# A minibinder at the strand edge of an SH3-like domain

The target came from an SH3-like domain-containing protein of Candidatus Paracaedibacteraceae bacterium 'Lake Konstanz': MGGHIDAAQPVQAKTAFKGSGLPIPRFVMTKANKVNLRAGPGNNYPTRVVYNRKNIPLMVVAEFDFWRKVKDVDGQEGWIHKTLLSTTTVVWVKTEMASLISDPTSTDAVVLKAEKGVEGEFLKDIKGKYAKIRINNQKGWMLTDDVWGVIPE

The starting design was a 90-residue minibinder: NRREDEDAILAEVLSEGYRFARDNIDAEYFSATLPYEMGGTDYVANIQIYRDDDDPNYVIIDILLERRDENGELIAVRTLKVRVARSSLQ

The predicted pose of the binder on its target:
Amino acid sequence: MGGHIDAAQPVQAKTAFKGSGLPIPRFVMTKANKVNLRAGPGNNYPTRVVYNRKNIPLMVVAEFDFWRKVKDVDGQEGWIHKTLLSTTTVVWVKTEMASLISDPTSTDAVVLKAEKGVEGEFLKDIKGKYAKIRINNQKGWMLTDDVWGVIPE
Amino acid sequence: NRREDEDAILAEVLSEGYRFARDNIDAEYFSATLPYEMGGTDYVANIQIYRDDDDPNYVIIDILLERRDENGELIAVRTLKVRVARSSLQ
């Protein structure tokens, strides 16, 4: 048995709003055809970017009140009101070329190769560095490093 | 450019997808593979039509566009999903 002393952390006396209870980070998607990505958590903050379609996958990295700080696939960050976001399984290939393989643990035969921007569905299963993905009704496994829309384990 | 070519192909494939959905409105599942050539590139469009998992009164027109590379290998380049009320397909 060893003696161990952790460095004391100062107590931060910030108790404001309880969060959503949902994990951070997590993926969400745009729910509307026009969504402002704002510089801060409020309608009084200027818009950095306008998203012009639904179903853009975004990573939530912080929360404040009804606002979510998100990052997009291009690394842009900002705040979006929670009512403009929904849950998602949408993923995008973020690398130049990705392989969907049949099984990373027993066989690794390629089901298909996909270029950047190809969209799939995360089937909520992760094995090591691989996420289970469906593209056009074909299932397989893709490296989490190749997709935007999955939080790696 | 290739992006514009792919947009043009996708528009035509989607039009065919609506036609297939109308013509096969009572089917649980329909699929088709359509060849295209544009700008010196061979393409294959894969159309899958199936009932929406959440509401069977809707169908999904699920499109995958592939190009053939210099080695003859198919590479997925574009995807498009459209959710359509079956009542609208009359």
């Amino acid at each position: 048995m060893g003696g161990h002393i952790d460095a004391a952390q100062p107590v931060q006396a910030k108790t404001a709003f309880k969060g959503s209870g949902l994990p951070i980070p997590r993926f969400v998607m745009t729910k509307a055809n026009k969504v402002n990505l704002r510089a801060g958590p409020g309608n009084n903050y200027p818009t950095r970017v306008v998203y012009n379609r639904k179903n853009i996958p975004l990573m939530v990295v912080a929360e404040f009140d009804f606002w979510r700080k998100v990052k997009d696939v291009d690394g842009q960050e900002g705040w979006i009101h929670k009512t403009l976001l929904s849950t998602t399984t949408v993923v995008w290939v973020k690398t130049e070329m990705a392989s969907l393989i049949s099984d990373p643990t027993s066989t690794d035969a390629v089901v298909l190769k996909a270029e950047k921007g190809v969209e799939g569905e995360f089937l909520k299963d992760i094995k090591g560095k691989y996420a289970k993905i469906r593209i056009n009704n074909q299932k397989g496994w893709m490296l989490t490093d190749d997709v935007w829309g999955v939080i790696p384990e | 450019n290739r992006r514009e070519d792919e947009d043009a192909i996708l528009a035509e494939v989607l039009s065919e997808g609506y036609r297939f959905a109308r013509d096969n409105i009572d089917a649980e599942y329909f699929s088709a593979t359509l060849p295209y050539e544009m700008g010196g590139t061979d393409y294959v469009a894969n159309i899958q039509i199936y009932r929406d998992d959440d509401d069977p009164n809707y169908v999904i027109i699920d499109i995958l566009l592939e190009r053939r590379d210099e080695n003859g290998e198919l590479i997925a380049v574009r995807t498009l999903k459209v959710r359509v009320a079956r009542s609208s397909l009359q």

All structures and binding outcomes here were computational estimates, and none was measured.

The site comprised target strands and an adjoining loop. On the binder's fourth strand, Ala76 paired its backbone with target Lys113 and Glu115, Ile75 rested against target Met97, and Thr79 hydrogen-bonded to the backbone of target Glu119. On the third strand, Asp62 and Leu64 met target Asn136 in the loop. Binder Arg2 and Arg67 formed salt bridges with target Glu115, as binder Glu73 did with target Lys113. Below, residues belong to the binder unless assigned to the target.

## Asp69Met

With methionine in place of Asp69, predicted binding was essentially unchanged. Neither side chain at this third-strand position engaged the target steadily, and the loss of the Arg2 and Ile75 contacts with target Glu115 had no evident cost. The starting design remained the current lead.

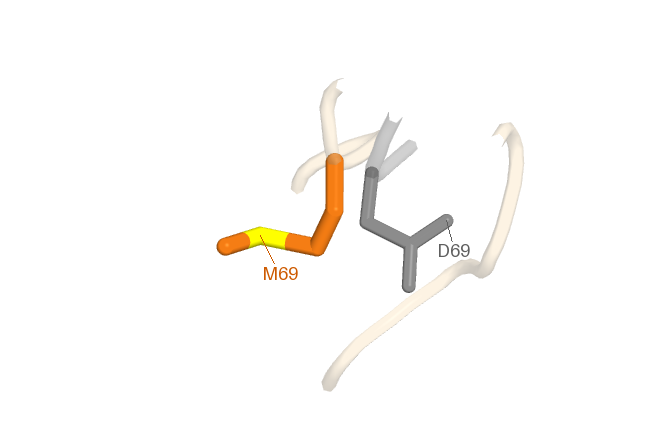
Methionine (new, orange) in place of Asp69 (old, gray), with no target residue (otherwise blue) near enough to draw. Only one of the repeated predictions is pictured each time, with dashes for its possible hydrogen bonds; some don't hold up in repeat predictions, and the text doesn't count them.

## Glu4Ala

Alanine in place of Glu4 left the binder about equally potent in the model. This first-helix position had no steady partner before or after, although Thr79 lost its hydrogen bond to target Glu119. The substitution was not kept.

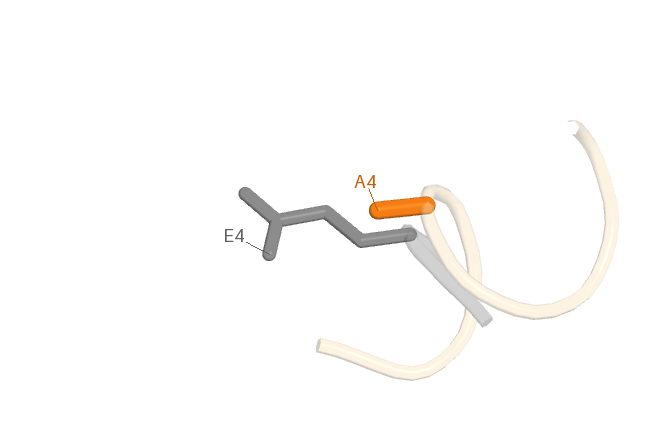
Alanine in place of Glu4, with no target residue near enough to draw.

## Glu66Leu

There was reason to expect stronger binding with leucine in place of Glu66. The third-strand glutamate had made no steady contact, whereas leucine grazed target Leu112. Ala76 also settled against that residue and Gln48 against target Asn137, while the Arg2 salt bridge lapsed. Removing a charge beside a nonpolar patch may have helped. This mutant became the current lead.

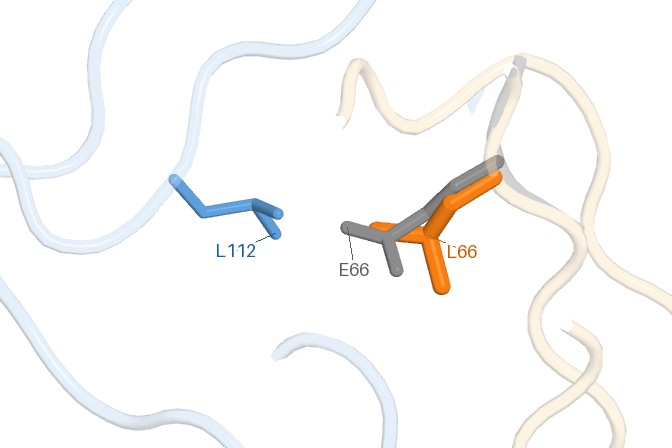
Leucine in place of Glu66, beside target Leu112.

## Asn46Asp, Asp62Arg and Arg67Phe

The binder received aspartate in place of Asn46, arginine in place of Asp62 and phenylalanine in place of Arg67. Predicted binding suffered. Arg62 gained a salt bridge to target Glu119 but lacked the backbone hydrogen bond to target Asn136, and second-strand position 46 stayed marginal. Phenylalanine could not ion-pair with target Glu115, although Arg2 resumed doing so. No single substitution could be blamed.

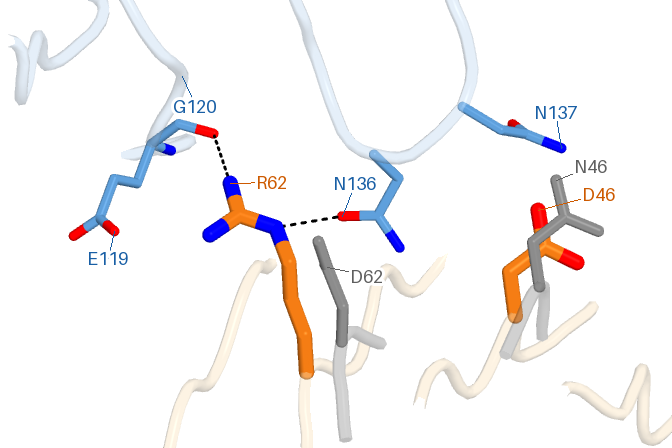
Arginine in place of Asp62 and aspartate in place of Asn46, with target Glu119, Asn136 and Asn137.

## Leu64Arg

With arginine in place of Leu64, predicted binding was severely impaired. Leucine had lain against target Ile135 and Asn136, and the mutant could not be placed reliably on the target. A long, charged side chain probably suited this partly nonpolar surface poorly.

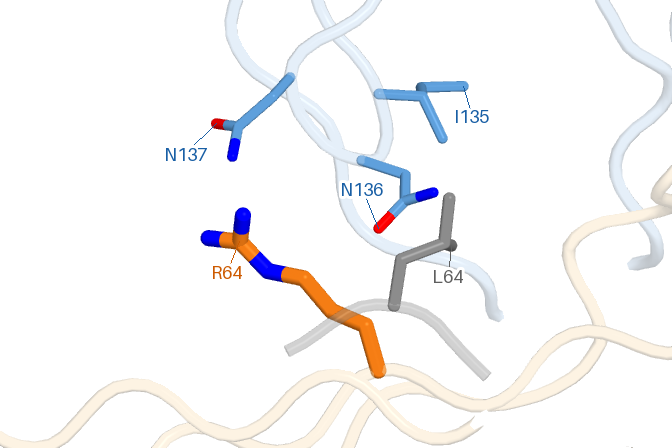
Arginine in place of Leu64, with target Ile135, Asn136 and Asn137.

## Ile63Glu, Leu64Ile and Leu66Arg

Glutamate in place of Ile63, isoleucine in place of Leu64 and arginine in place of Leu66 rendered the modelled binder far less potent than the current lead. Ile64 reached target Asn136 but no longer Ile135, and Ala76 and Gln48 parted from target Leu112 and Asn137, respectively. The new charges made only glancing contact. Either they or the altered branching at position 64 could have been responsible.

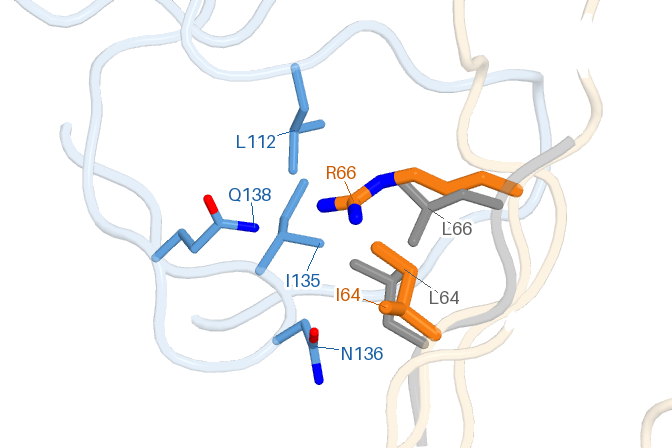
Isoleucine in place of Leu64 and arginine in place of Leu66, with target Leu112, Ile135, Asn136 and Gln138.

## Glu16Ala, Met38Leu and Arg86Ile

Alanine in place of Glu16, leucine in place of Met38 and isoleucine in place of Arg86 gave reason to expect stronger binding. These positions lay in the first helix, the first strand and a loop. None engaged the target steadily before or after, so the contacts did not explain the gain. All three joined Leu66 in the current lead.

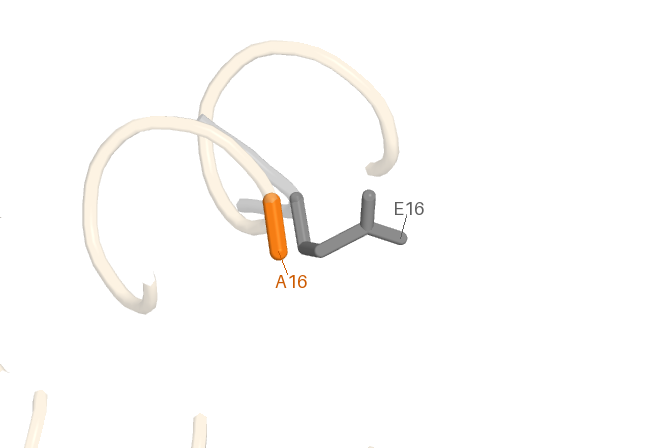
Alanine in place of Glu16, with no target residue near enough to draw.

## Arg67Ala, Glu73Asn and Ala76Val

The next mutant carried alanine in place of Arg67, asparagine in place of Glu73 and valine in place of Ala76. A large predicted impairment followed, with no dependable binding geometry. The charges that had paired with target Glu115 and Lys113 were gone, and a branched side chain may have crowded the paired strands. These effects could not be separated.

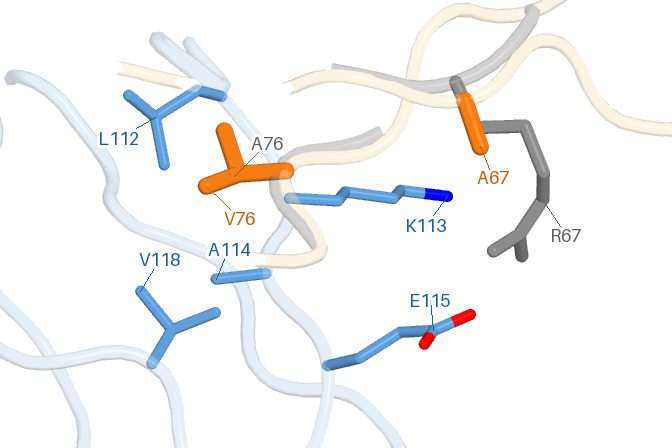
Valine in place of Ala76 and alanine in place of Arg67, with target Leu112 through Glu115 and Val118.

## Arg78Glu

With glutamate in place of Arg78, computed binding was greatly impaired. Both side chains at this fourth-strand position merely brushed target Val118, so direct contacts offered no explanation. The charge reversal may have been unfavorable near a surface bearing target Glu115 and Glu119.

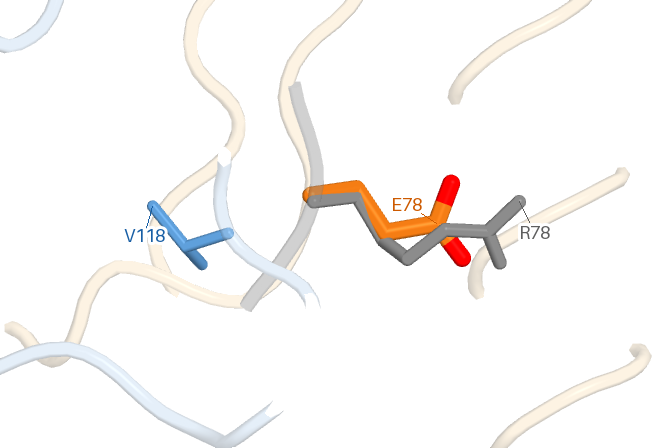
Glutamate in place of Arg78, beside target Val118.

## Gln48Leu, Asp62Gly and Ala76Leu

Leucine in place of Gln48, glycine in place of Asp62 and leucine in place of Ala76 lowered predicted potency. Leu48 still met target Asn137, and Leu76 preserved the strand pairing while reaching target Val118 and Ile135. However, Gly62 lacked the hydrogen bonds to target Asn136, Leu64 left target Ile135, and Thr79 released target Glu119. The extra packing apparently did not offset the other changes.

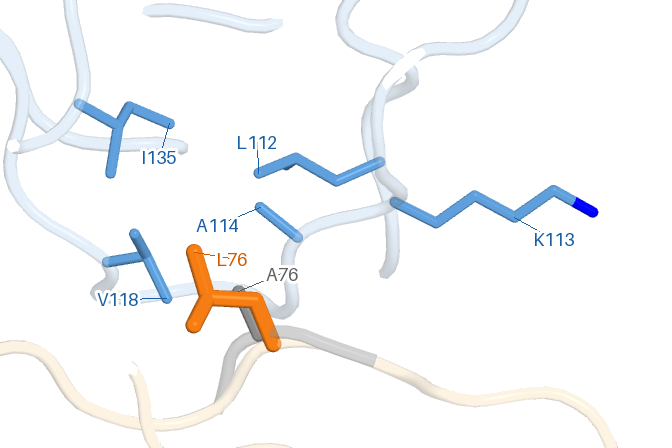
Leucine in place of Ala76, with target Leu112, Ala114, Val118 and Ile135.

## Tyr29Leu, Asp62Asn and Ile63Leu

There was reason to expect weaker binding with leucine in place of Tyr29, asparagine in place of Asp62 and leucine in place of Ile63. First-strand position 29 had no steady partner, and position 63 stayed peripheral. Asn62 kept only the backbone hydrogen bond to target Asn136. This suggested a role for the carboxylate, although the other substitutions might have disturbed the binder's fold.

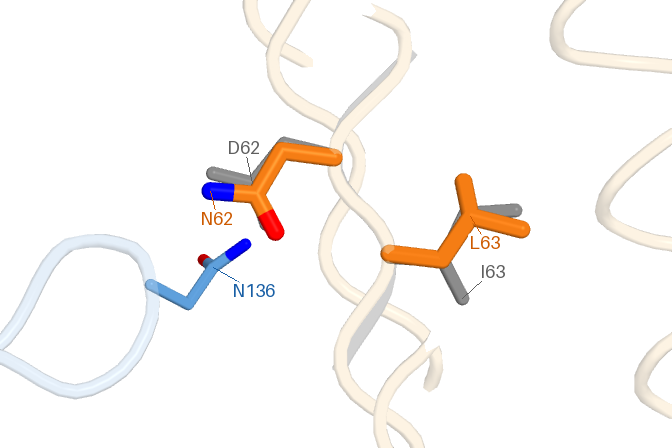
Asparagine in place of Asp62 and leucine in place of Ile63, beside target Asn136.

## Leu66Tyr, Glu73Asn and Ile75Leu

The binder received tyrosine in place of Leu66, asparagine in place of Glu73 and leucine in place of Ile75. Modelled binding declined. Leu75 retained the old packing and added target Ala114, Tyr66 only skimmed the surface, and Ala76 lost target Leu112. Neutral Asn73 gave up the salt bridge to target Lys113, a plausible cause that was not tested alone.

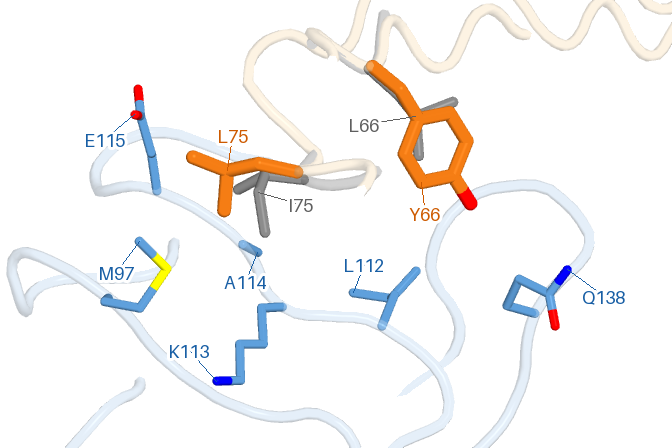
Leucine in place of Ile75 and tyrosine in place of Leu66, with target Met97, Leu112 through Glu115 and Gln138.

## Leu38Arg, Gln48Asn and Leu66Phe

With arginine in place of Leu38, asparagine in place of Gln48 and phenylalanine in place of Leu66, predicted binding was about unchanged. Asn48 stayed against target Asn137 and added a hydrogen bond to target Asn136, while Arg38 had no steady partner. Phe66 grazed target Leu112 as leucine had. Ala76 lost its contact with that residue, which therefore seemed dispensable here. The current lead was retained.

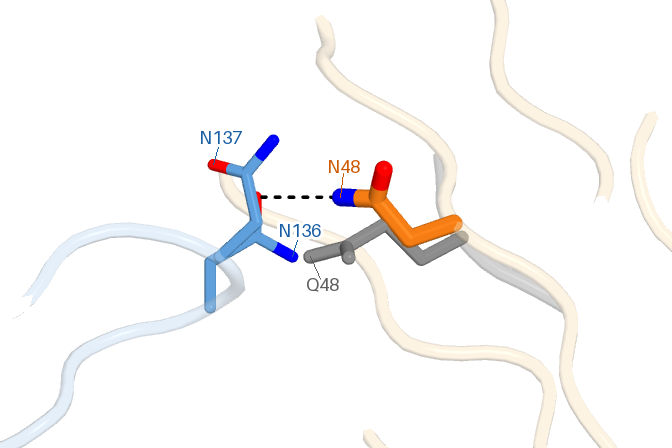
Asparagine in place of Gln48, with target Asn136 and Asn137.

## Asp62Ser, Ala76Trp and Arg78Ile

Serine in place of Asp62, tryptophan in place of Ala76 and isoleucine in place of Arg78 rendered the binder far less potent by prediction, and no credible complex emerged. Tryptophan may have been too bulky for the paired strands, but the mutant also lacked the Arg78 charge and the aspartate that had held target Asn136.

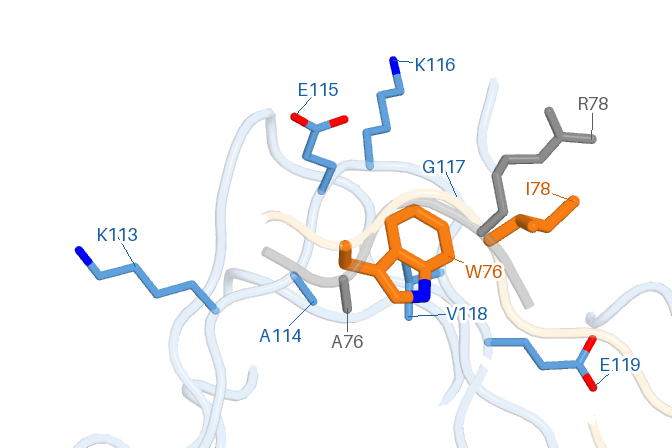
Tryptophan in place of Ala76 and isoleucine in place of Arg78, overlaid on the earlier pose beside target Lys113 through Glu119.

## Leu66Met, Arg67Tyr and Thr79Lys

Much weaker binding was expected with methionine in place of Leu66, tyrosine in place of Arg67 and lysine in place of Thr79. Met66 remained marginal, and Tyr67 forfeited the salt bridge to target Glu115. Lys79 exchanged the hydrogen bond to the backbone of target Glu119 for packing on that residue and a bond to target Asn136. New backbone pairing between Leu74 and target Lys113 evidently did not compensate.

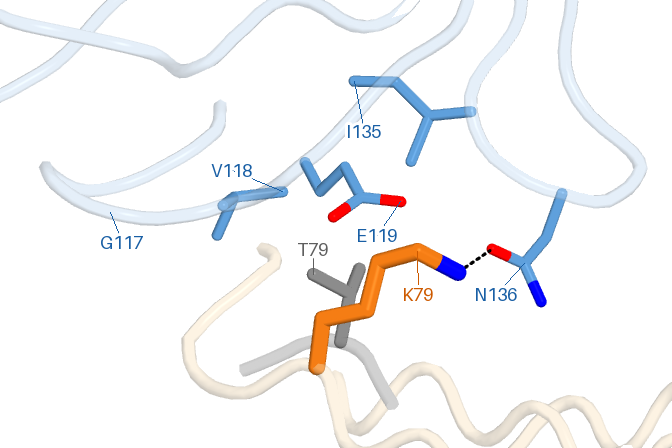
Lysine in place of Thr79, with target Val118, Glu119, Ile135 and Asn136.

## Leu64Arg, Leu66Met and Lys81Arg

This mutant carried arginine in place of Leu64, methionine in place of Leu66 and arginine in place of Lys81. Predicted binding fell sharply, and the binder's placement became uncertain. Leu66 and Lys81 had only brushed target Leu112 and Glu119, respectively. Arg64 had produced a similar result alone, making it the likeliest cause.

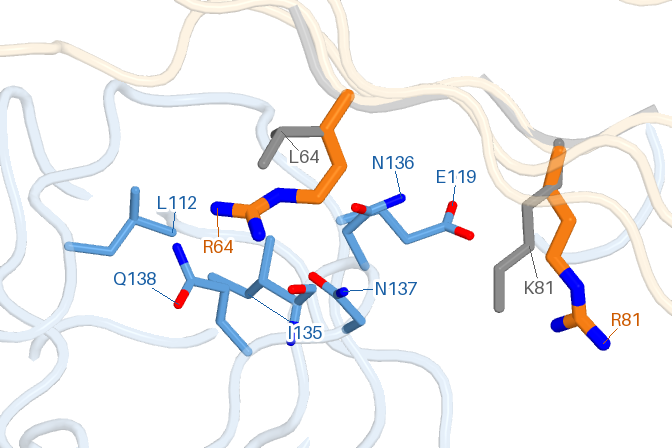
Arginine in place of both Lys81 and Leu64, overlaid on the earlier pose with target Leu112, Glu119 and Ile135 through Gln138.

## Thr79Tyr

With tyrosine in place of Thr79, computed binding was severely impaired. Tyrosine abandoned target Glu119, lay against target Ile135 and Asn136, and hydrogen-bonded to the latter's backbone. Meanwhile, Leu64 lost target Ile135, and Asp62 lost its backbone hydrogen bond to target Asn136. The large ring seemed to compete for surface that its neighbors already used.

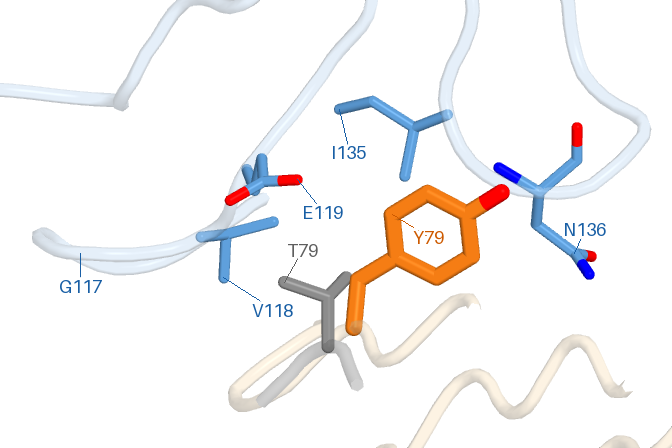
Tyrosine in place of Thr79, with target Val118, Glu119, Ile135 and Asn136.

## Ala76Glu

Glutamate in place of Ala76 made the modelled binder far less potent than the current lead, leaving no trustworthy bound arrangement. Alanine had tucked against target Leu112 and Ala114 where the backbones paired. A carboxylate there would probably have shed water without finding a compensating partner.

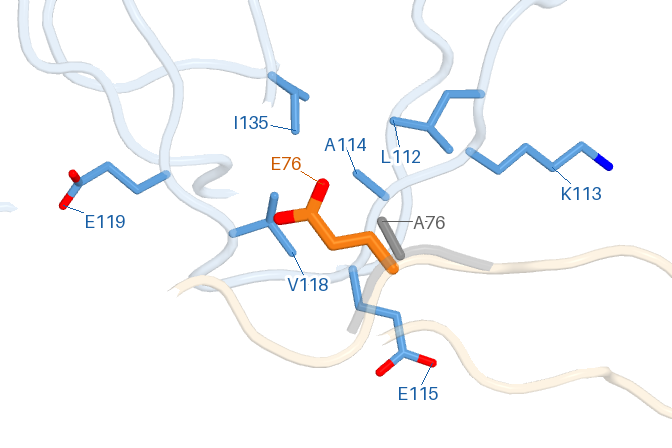
Glutamate in place of Ala76, overlaid on the earlier pose with target Leu112 through Glu115, Val118 and Ile135.

## The resulting design

The best design carried alanine in place of Glu16, leucine in place of both Met38 and Glu66, and isoleucine in place of Arg86. Its interface was confidently modelled, and its predicted binding far surpassed that of the starting design.

Its sequence was: NRREDEDAILAEVLSAGYRFARDNIDAEYFSATLPYELGGTDYVANIQIYRDDDDPNYVIIDILLLRRDENGELIAVRTLKVRVAISSLQ

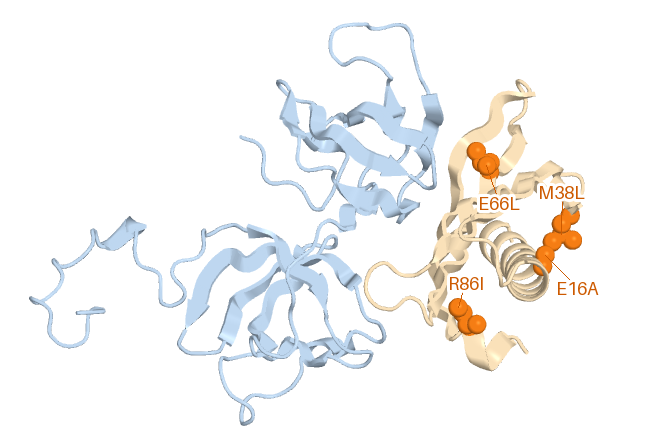
The final complex, with the target pale blue, the binder pale orange and side chains that differ from the start as orange spheres.

## What the target asked of a binder

The predictions favored a binder strand paired with target Lys113 and Glu115, with small, nonpolar Ala76 at its center and Ile75 and Val77 packing on either side. Compact Thr79 supplied a hydrogen bond to the backbone of target Glu119. Around the target loop, the favored arrangement set aliphatic Leu64 against target Ile135, hydrogen-bonding Asp62 against target Asn136, and Gln48 against target Asn137. Arg67 and Glu73 complemented the charges of target Glu115 and Lys113, although they, like Asp62, were altered only in combinations. Position 66 fared better with leucine than with glutamate.

The predictions disfavored arginine at 64, glutamate at 76 or 78, and tyrosine at 79, and every mutant with a larger residue at 76 or 79 fared worse. Extra contacts did not raise predicted binding when they came at the expense of this central network.